Mutations in a minibinder against a DUF2147 protein

The target is a DUF2147 domain-containing protein from Gammaproteobacteria.

Target sequence: MKFKFIGAVALLLGLINPLNAMPFDPLIGTWKVIDDRTGYYISDIVIRKNSKTGQYSAVVTKNYPLPGAPVAETCTKCRGVLKNQPIFGMETLRGLVADSNHQQFTKGVWINTQDGQVYNVDARINASKDQLKVQGKSKSSNTMSNMTWKKL

Starting binder sequence: SKETRAEKKQRVLKKLLKKIRELEKLDDKKRKKEARKLAKEILYNELGIKDKAVIEDRVIVFVVVVKAEVDRGDLEDEEIKNIIQIVFPELVQE

Structure prediction before any mutation:
């Protein structure tokens, strides 16, 4: 129990906003998702963290077309409840957790809206904290998905 | 004015915390409208960002992330701080 009753000093301390003391989390932000095999842009996503579980998730803020095709608005290849759902705002990453040093991230579940497959993903952040190397293995096939996520 | 840079950041952060909680209470249509208005106000008036393309890009991200957090039903102070870090990093860098 840290609660203490301090009169005039407590009033002065009330000017300090705890938001200014929040630790910077380099993973939180907007990232461009790049397919390492092709160099094509897949999407821009916003990564956020659930404070109760410590898990990272992400939603799509921009989707990129495959070469020669219009930008897809819905995920026609997604499965189950996500089939034909809007890609904009879709949660394509969930469950990712950091290691103790915030250098590697594991247990992520990633949905690739271009092939509709669900991948188990692990990631490693670079020293400058502006790139993630992401390695994925499909849950339903032998397909591998290697991506670079670049912070915007 | 006699407001320091740190005092301005604190004032704007407190305003954002309060306003984002007010957005949580609105239906989707009204929330989208008010979120756009709030983000533009902060970017232009408080952060001095005048580039219309930069403003619109940030406004879009704000609308999307606020809706995602409201839809998840998990909008604690920490989630609001994350939204602020994502959309207004100038307020939390240093």
């Amino acid at each position: 129990m840290k609660f203490k009753f301090i009169g005039a000093v407590a009033l002065l301390l009330g000017l300090i906003n705890p938001l200014n003391a929040m630790p910077f989390d380099p993973l939180i932000g907007t990232w461009k998702v790049i397919d390492d095999r092709t160099g094509y842009y897949i999407s821009d996503i916003v990564i956020r963290k659930n404070s109760k579980t410590g898990q990272y998730s992400a939603v799509v803020t921009k989707n990129y077309p495959l070469p020669g095709a219009p930008v897809a608005e819905t995920c026609t290849k997604c499965r189950g409840v996500l089939k034909n759902q809007p890609i904009f705002g879709m949660e394509t990453l969930r469950g990712l957790v950091a290691d103790s040093n915030h250098q590697q991230f594991t247990k992520g579940v990633w949905i690739n809206t271009q092939d509709g497959q669900v991948y188990n993903v692990d990631a490693r952040i670079n020293a400058s904290k502006d790139q993630l190397k992401v390695q994925g293995k499909s849950k339903s096939s032998n397909t591998m998905s290697n991506m670079t996520w670049k912070k915007l | 004015s006699k407001e320091t840079r740190a005092e301005k950041k604190q004032r704007v952060l407190k305003k954002l915390l309060k306003k984002i909680r007010e957005l949580e209470k609105l239906d989707d249509k009204k929330r989208k409208k008010e979120a756009r208005k709030l983000a533009k106000e902060i970017l232009y008036n408080e952060l001095g960002i005048k580039d219309k393309a930069v403003i619109e890009d940030r406004v879009i991200v704000f609308v999307v992330v606020v809706k995602a957090e409201v839809d998840r039903g998990d909008l604690e102070d920490e989630e609001i701080k994350n939204i602020i870090q994502i959309v207004f990093p100038e307020l939390v860098q240093e």

All structures and effects on binding described here are computed estimates, not measurements.

The first variant changes binder valine 61 to tyrosine in helix 3 and glutamate 79 to phenylalanine in helix 4. Val61 grazes target Thr30, Val46 and Thr61, while Glu79 hydrogen-bonds to target Ser51. The pair is expected to hurt greatly and is dropped. No reliable bound arrangement emerges; lost hydrogen bonds and added bulk could both contribute.

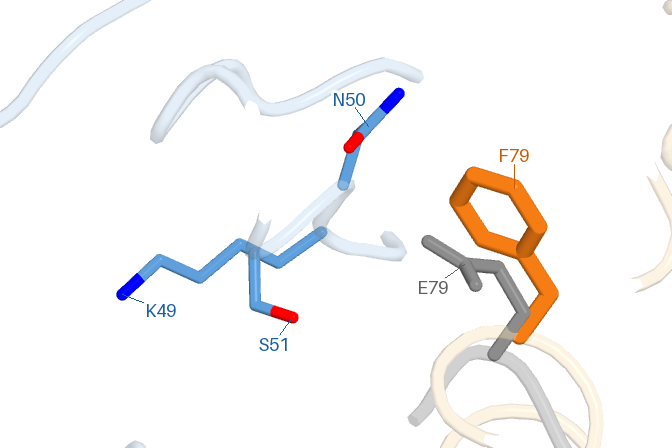
Glutamate 79 to phenylalanine near target Ser51, with the old side chain gray, the new one orange and target residues blue. Throughout, dashed lines are the polar contacts of just the one model drawn; the text counts only contacts that most of the models share.

Again from the starting sequence, aspartate 57 to arginine is combined with valine 61 to aspartate. Both lie in helix 3, where Asp57 has no lasting target contact and Val61 only marginal ones. The modelled interface improves, and this variant becomes the parent sequence. Arg57 forms a salt bridge with target Asp44, while Asp61 hydrogen-bonds to target Thr30 and Thr61 and rests against Val46. Threonine hydroxyls make good partners for a carboxylate, though either mutation could supply the gain.

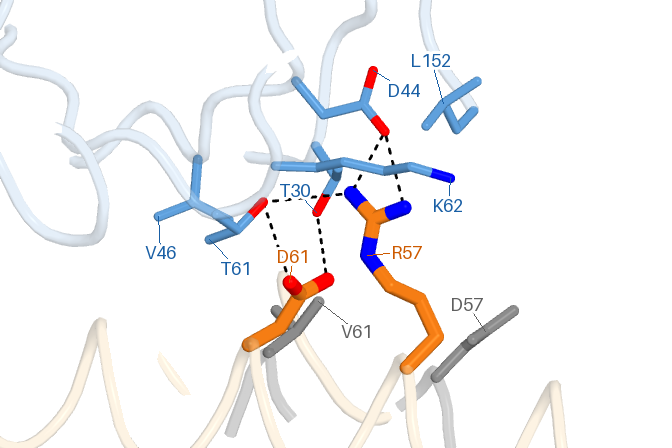
Valine 61 to aspartate and aspartate 57 to arginine, with target Thr30, Asp44, Val46 and Thr61.

Glutamine 85 to serine shortens a helix 4 residue that lies against target Phe24 and Ile28 and hydrogen-bonds to the backbone of Asp25 and Ile28. The modelled interface deteriorates sharply. Ser85 only brushes Ile28, probably because serine, although polar, is too short to reach that backbone.

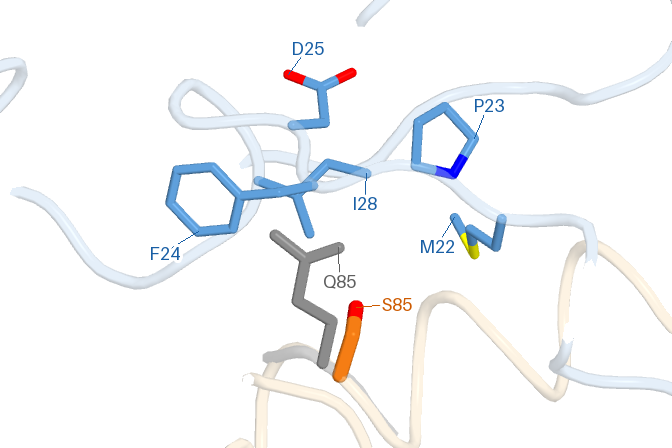
Glutamine 85 to serine, with target Phe24, Asp25 and Ile28.

Aspartate 61 to tyrosine replaces the binder's hydrogen-bonding partner for target Thr30 and Thr61. This is expected to hurt. The ring contacts both threonines and target Val46, but the hydrogen bonds disappear, as does the salt bridge from binder Arg57. Packing alone seems a poor substitute here.

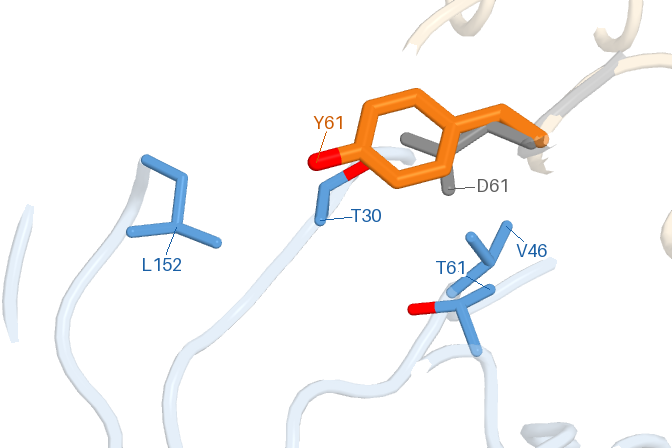
Aspartate 61 to tyrosine, with target Thr30, Val46 and Thr61.

In helix 4, asparagine 82 to aspartate alters a residue that touches target Ile28 and hydrogen-bonds to the backbone of Lys49. The mutation is expected to help and joins the parent sequence. Asp82 makes the same contacts, so these do not explain the gain. Its negative charge may suit the nearby target Arg48 and Lys49.

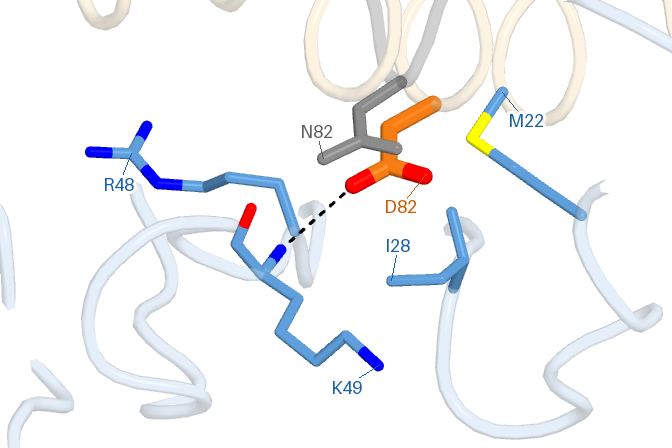
Asparagine 82 to aspartate, with target Ile28, Arg48 and Lys49.

Glutamate 79 to valine changes the binder residue that hydrogen-bonds to the side chain and backbone of target Ser51. The modelled interface deteriorates greatly. Val79 scarcely reaches Ser51, and packing is lost between binder Ala68 and target Val59, and between the binder's loop and target Lys52. Valine's side chain cannot hydrogen-bond, so the change may release an anchor for this region.

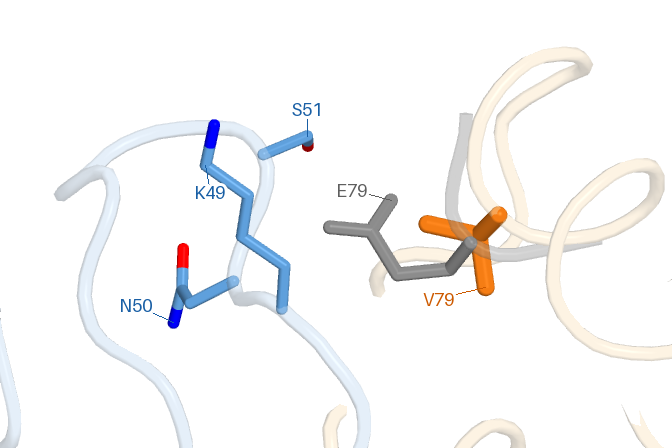
Glutamate 79 to valine, with target Lys49, Asn50 and Ser51.

The next variant pairs glutamine 10 to phenylalanine in helix 1 with isoleucine 60 to phenylalanine in helix 3. Gln10 grazes target Asn20, and Ile60 rests on target Phe88. Together they are expected to hurt badly. Phe10 meets target Leu12, Leu15 and Ile16, and Phe60 meets Thr61 and Phe88, but binder Asp61 and Ala68 lose their packing against target Val46 and Val59, respectively. The larger rings may gain contacts at the cost of unseating helix 3.

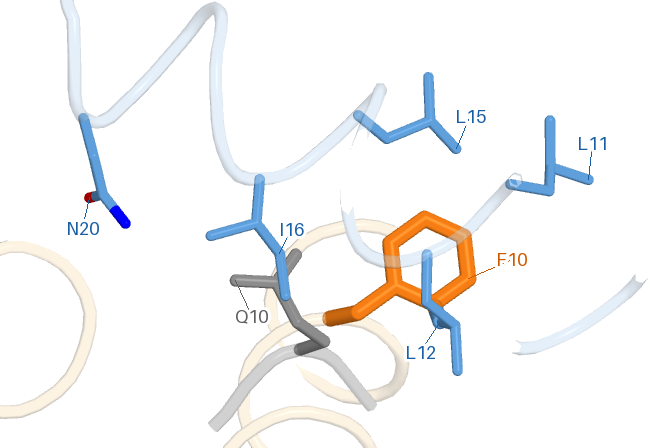
Glutamine 10 to phenylalanine, with target Leu12, Leu15, Ile16 and Asn20.

Isoleucine 60 to leucine and glutamine 85 to tyrosine alter, respectively, the contact with target Phe88 and the bonds to the target backbone at Asp25 and Ile28. The modelled interface deteriorates markedly. Leu60 hardly reaches Phe88, and Tyr85 merely skims target Leu19 and Met22. Binder Asp61 also loses its bond to target Thr61. Neither replacement seems to fit its site, but their effects cannot be separated.

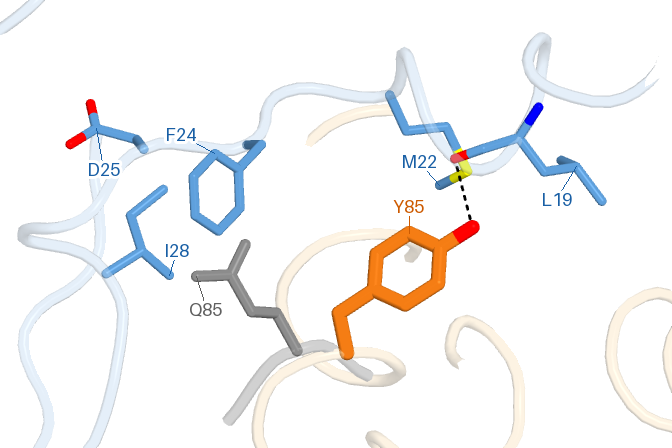
Glutamine 85 to tyrosine, with target Leu19, Met22, Asp25 and Ile28.

Isoleucine 60 to valine comes with arginine 72 to tyrosine, also in helix 3. Ile60 contacts target Phe88, while Arg72 lies against target Asn50, near the like-charged Arg48. This combination is expected to hurt severely. Val60 keeps its contact, Tyr72 only grazes Asn50, and binder Asp61 and Lys81 lose their respective links to target Thr61 and Leu19. Such scattered losses suggest a shift in the binder's seating, attributable to neither mutation alone.

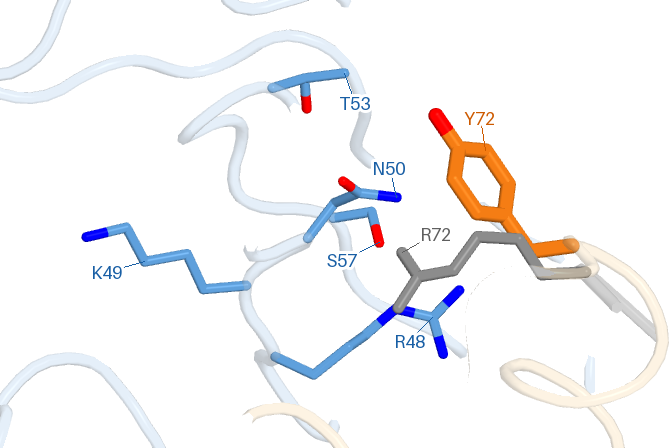
Arginine 72 to tyrosine, with target Arg48, Asn50 and Ser57.

In the loop between helices 3 and 4, glutamate 76 to tryptophan replaces a salt-bridge partner of target Lys52. The modelled interface deteriorates. Trp76 lies against target Lys4 and Lys52, while binder Asp74 loses its packing with Lys52. The new contacts apparently do not repay the lost charge pairing and packing.

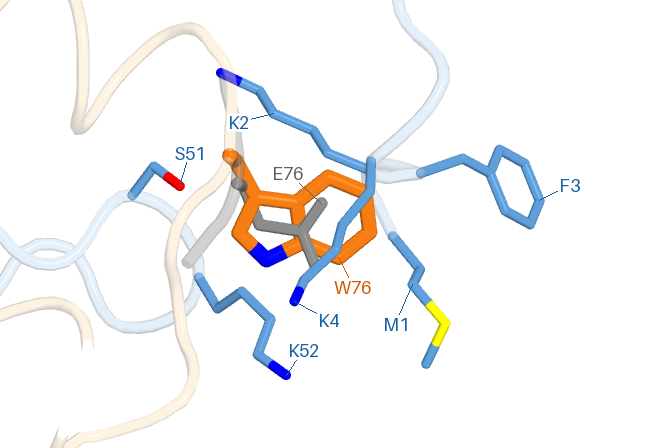
Glutamate 76 to tryptophan, with target Lys4 and Lys52.

Lysine 81 to alanine in helix 4 is tried with glutamate 94 to aspartate at the binder's C terminus. Lys81 touches target Leu19 and Met22, whereas Glu94 has no stable partner. The modelled interface is essentially unchanged, and neither mutation is kept. Asp94 stays free, and Ala81 still reaches Met22, which may be enough in this setting.

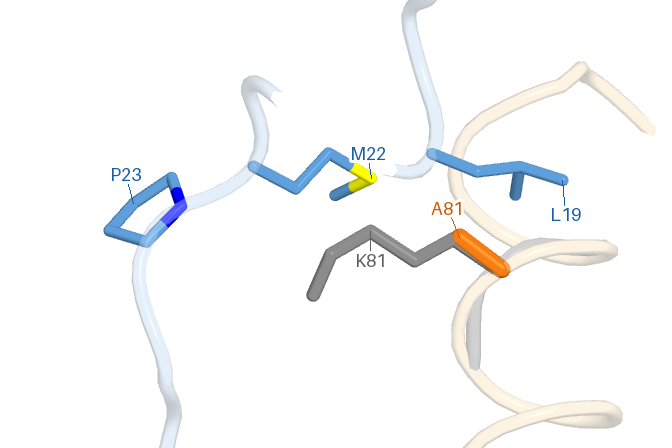
Lysine 81 to alanine, with target Leu19, Met22 and Pro23.

Glutamate 7 to serine in helix 1 accompanies aspartate 74 to tyrosine in the loop. Glu7 makes no persistent contact, and Asp74 forms a salt bridge with target Lys52. The pair is expected to help, and both enter the parent sequence. Ser7 remains unengaged, while Tyr74 lies against Lys52, which also loses its contact with binder Glu76. An aromatic ring along the lysine's aliphatic stem may outweigh the lost salt bridges, although Ser7 could contribute indirectly.

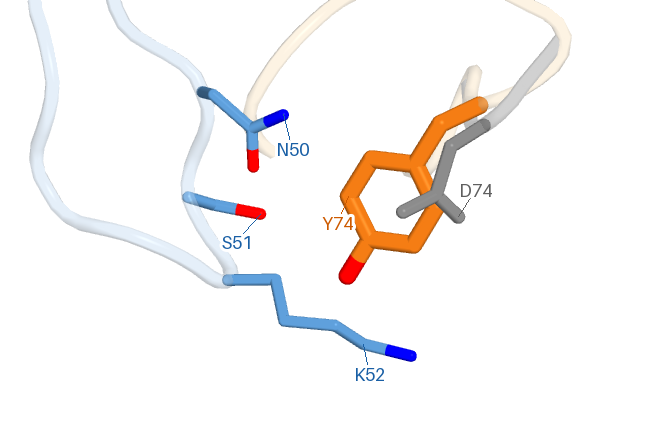
Aspartate 74 to tyrosine, with target Asn50, Ser51 and Lys52.

Lysine 81 to alanine now appears alone, in a parent sequence where Lys81 rests on target Met22. The modelled interface deteriorates. This time Ala81 holds no lasting contact, suggesting that alanine is tolerated only while it can still reach Met22.

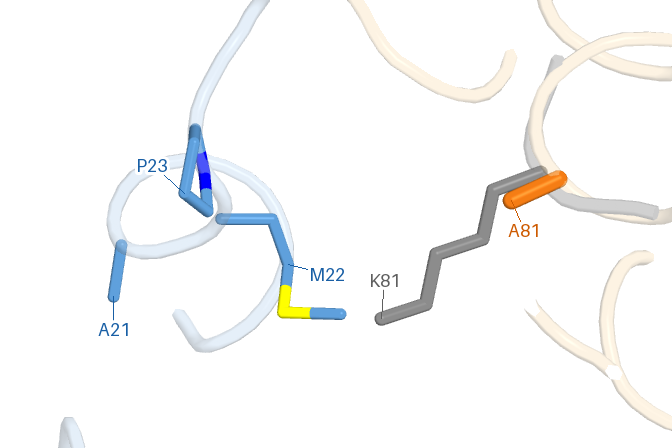
Lysine 81 to alanine, with target Ala21, Met22 and Pro23.

Aspartate 61 to isoleucine is combined with isoleucine 86 to phenylalanine in helix 4. Asp61 bonds to target Thr30 and Thr61, and Ile86 fits against target Ile28, Gly29 and Val46. The variant is expected to hurt greatly. The binder can no longer be placed reliably, perhaps because Ile61 cannot make those hydrogen bonds, because Phe86 crowds its site, or both.

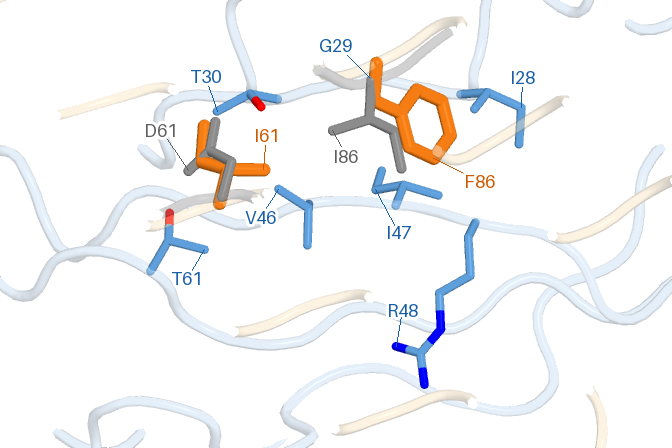
Isoleucine 86 to phenylalanine and aspartate 61 to isoleucine, superimposed on the parent's pose, with target Ile28, Thr30, Val46 and Thr61.

Arginine 72 to aspartate reverses the charge of a binder residue that here touches target Asn50, hydrogen-bonds to Ser57 and sits near Arg48. It is expected to make little difference and is not adopted. Asp72 forms a salt bridge with Arg48, which also bonds to the backbone of binder Ala68. However, the carboxylate approaches target Glu91 and the arginine's contacts vanish, so gains and losses plausibly cancel.

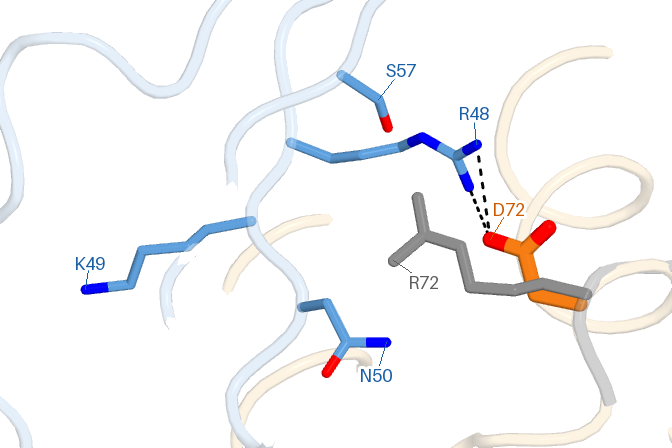
Arginine 72 to aspartate, with target Arg48, Asn50 and Ser57.

Valine 64 to asparagine in helix 3 is paired with aspartate 77 to valine in helix 4. Val64 nestles among target Val59, Thr61 and Phe88, while Asp77 has no regular target partner. The modelled interface deteriorates drastically, leaving no dependable pose. Burying a polar amide in a largely hydrophobic patch is a likely cause, though Val77 may share the blame.

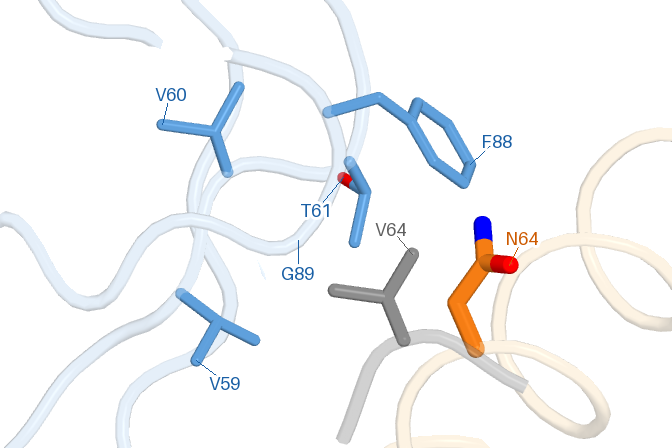
Valine 64 to asparagine, with target Val59, Thr61 and Phe88.

Valine 54 to glutamate changes a helix 3 residue with no sustained target contact. The mutation is expected to help and is kept. Glu54 also stays clear of the target, while binder Arg57 trades its salt bridge with target Asp44 for packing against Leu152. The contacts offer no clear explanation for the gain.

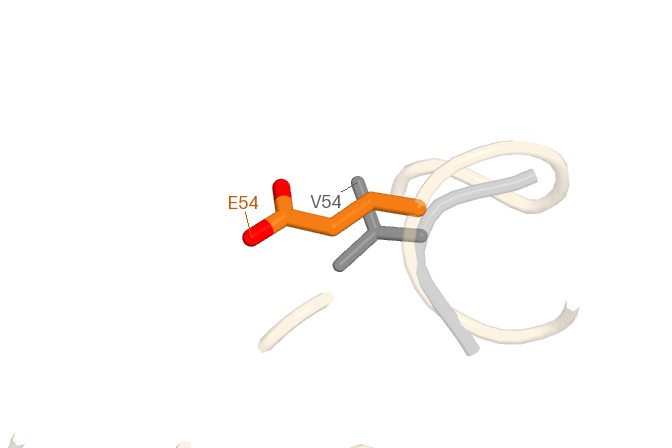
Valine 54 to glutamate, with no target residue close enough to show.

That variant is the best overall, with a confidently predicted interface that is expected to be far better than the starting one. It carries glutamate 7 to serine, valine 54 to glutamate, aspartate 57 to arginine, valine 61 to aspartate, aspartate 74 to tyrosine and asparagine 82 to aspartate.

Final binder sequence: SKETRASKKQRVLKKLLKKIRELEKLDDKKRKKEARKLAKEILYNELGIKDKAEIERRVIDFVVVVKAEVDRGYLEDEEIKDIIQIVFPELVQE

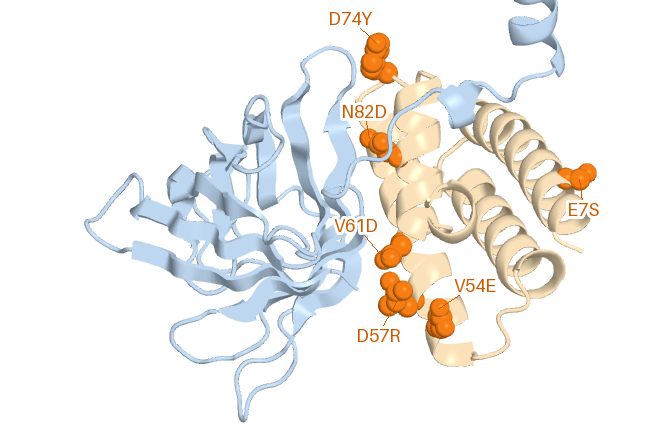
The final complex, with the target pale blue, the binder pale orange and side chains that differ from the start as orange spheres.

The predictions favor a binder that meets this target with helices 3 and 4, using compact hydrophobic side chains. Binder Ile60, Val64 and Ala68 cover the target's Val59 and Phe88 patch, while binder Val65 and Ile86 cover its Ile28 and Val46 patch. Every variant altering position 60, 64 or 86 fares much worse, although each also carries another mutation.

Around this core, the predictions favor polar side chains of the proper reach: binder Asp61 for target Thr30 and Thr61, Glu79 for target Ser51, Asp82 for the target backbone at Lys49, and Gln85 for that at Asp25 and Ile28. They also support keeping binder Lys81 against target Met22 and, less certainly, Tyr74 against target Lys52. Binder position 72 accepts either charge, and position 54 prefers glutamate to valine despite making no contact. The changes to avoid are shortening Gln85 and replacing Asp61 or Glu79 with hydrophobic or aromatic residues, even where these appear to offer extra packing.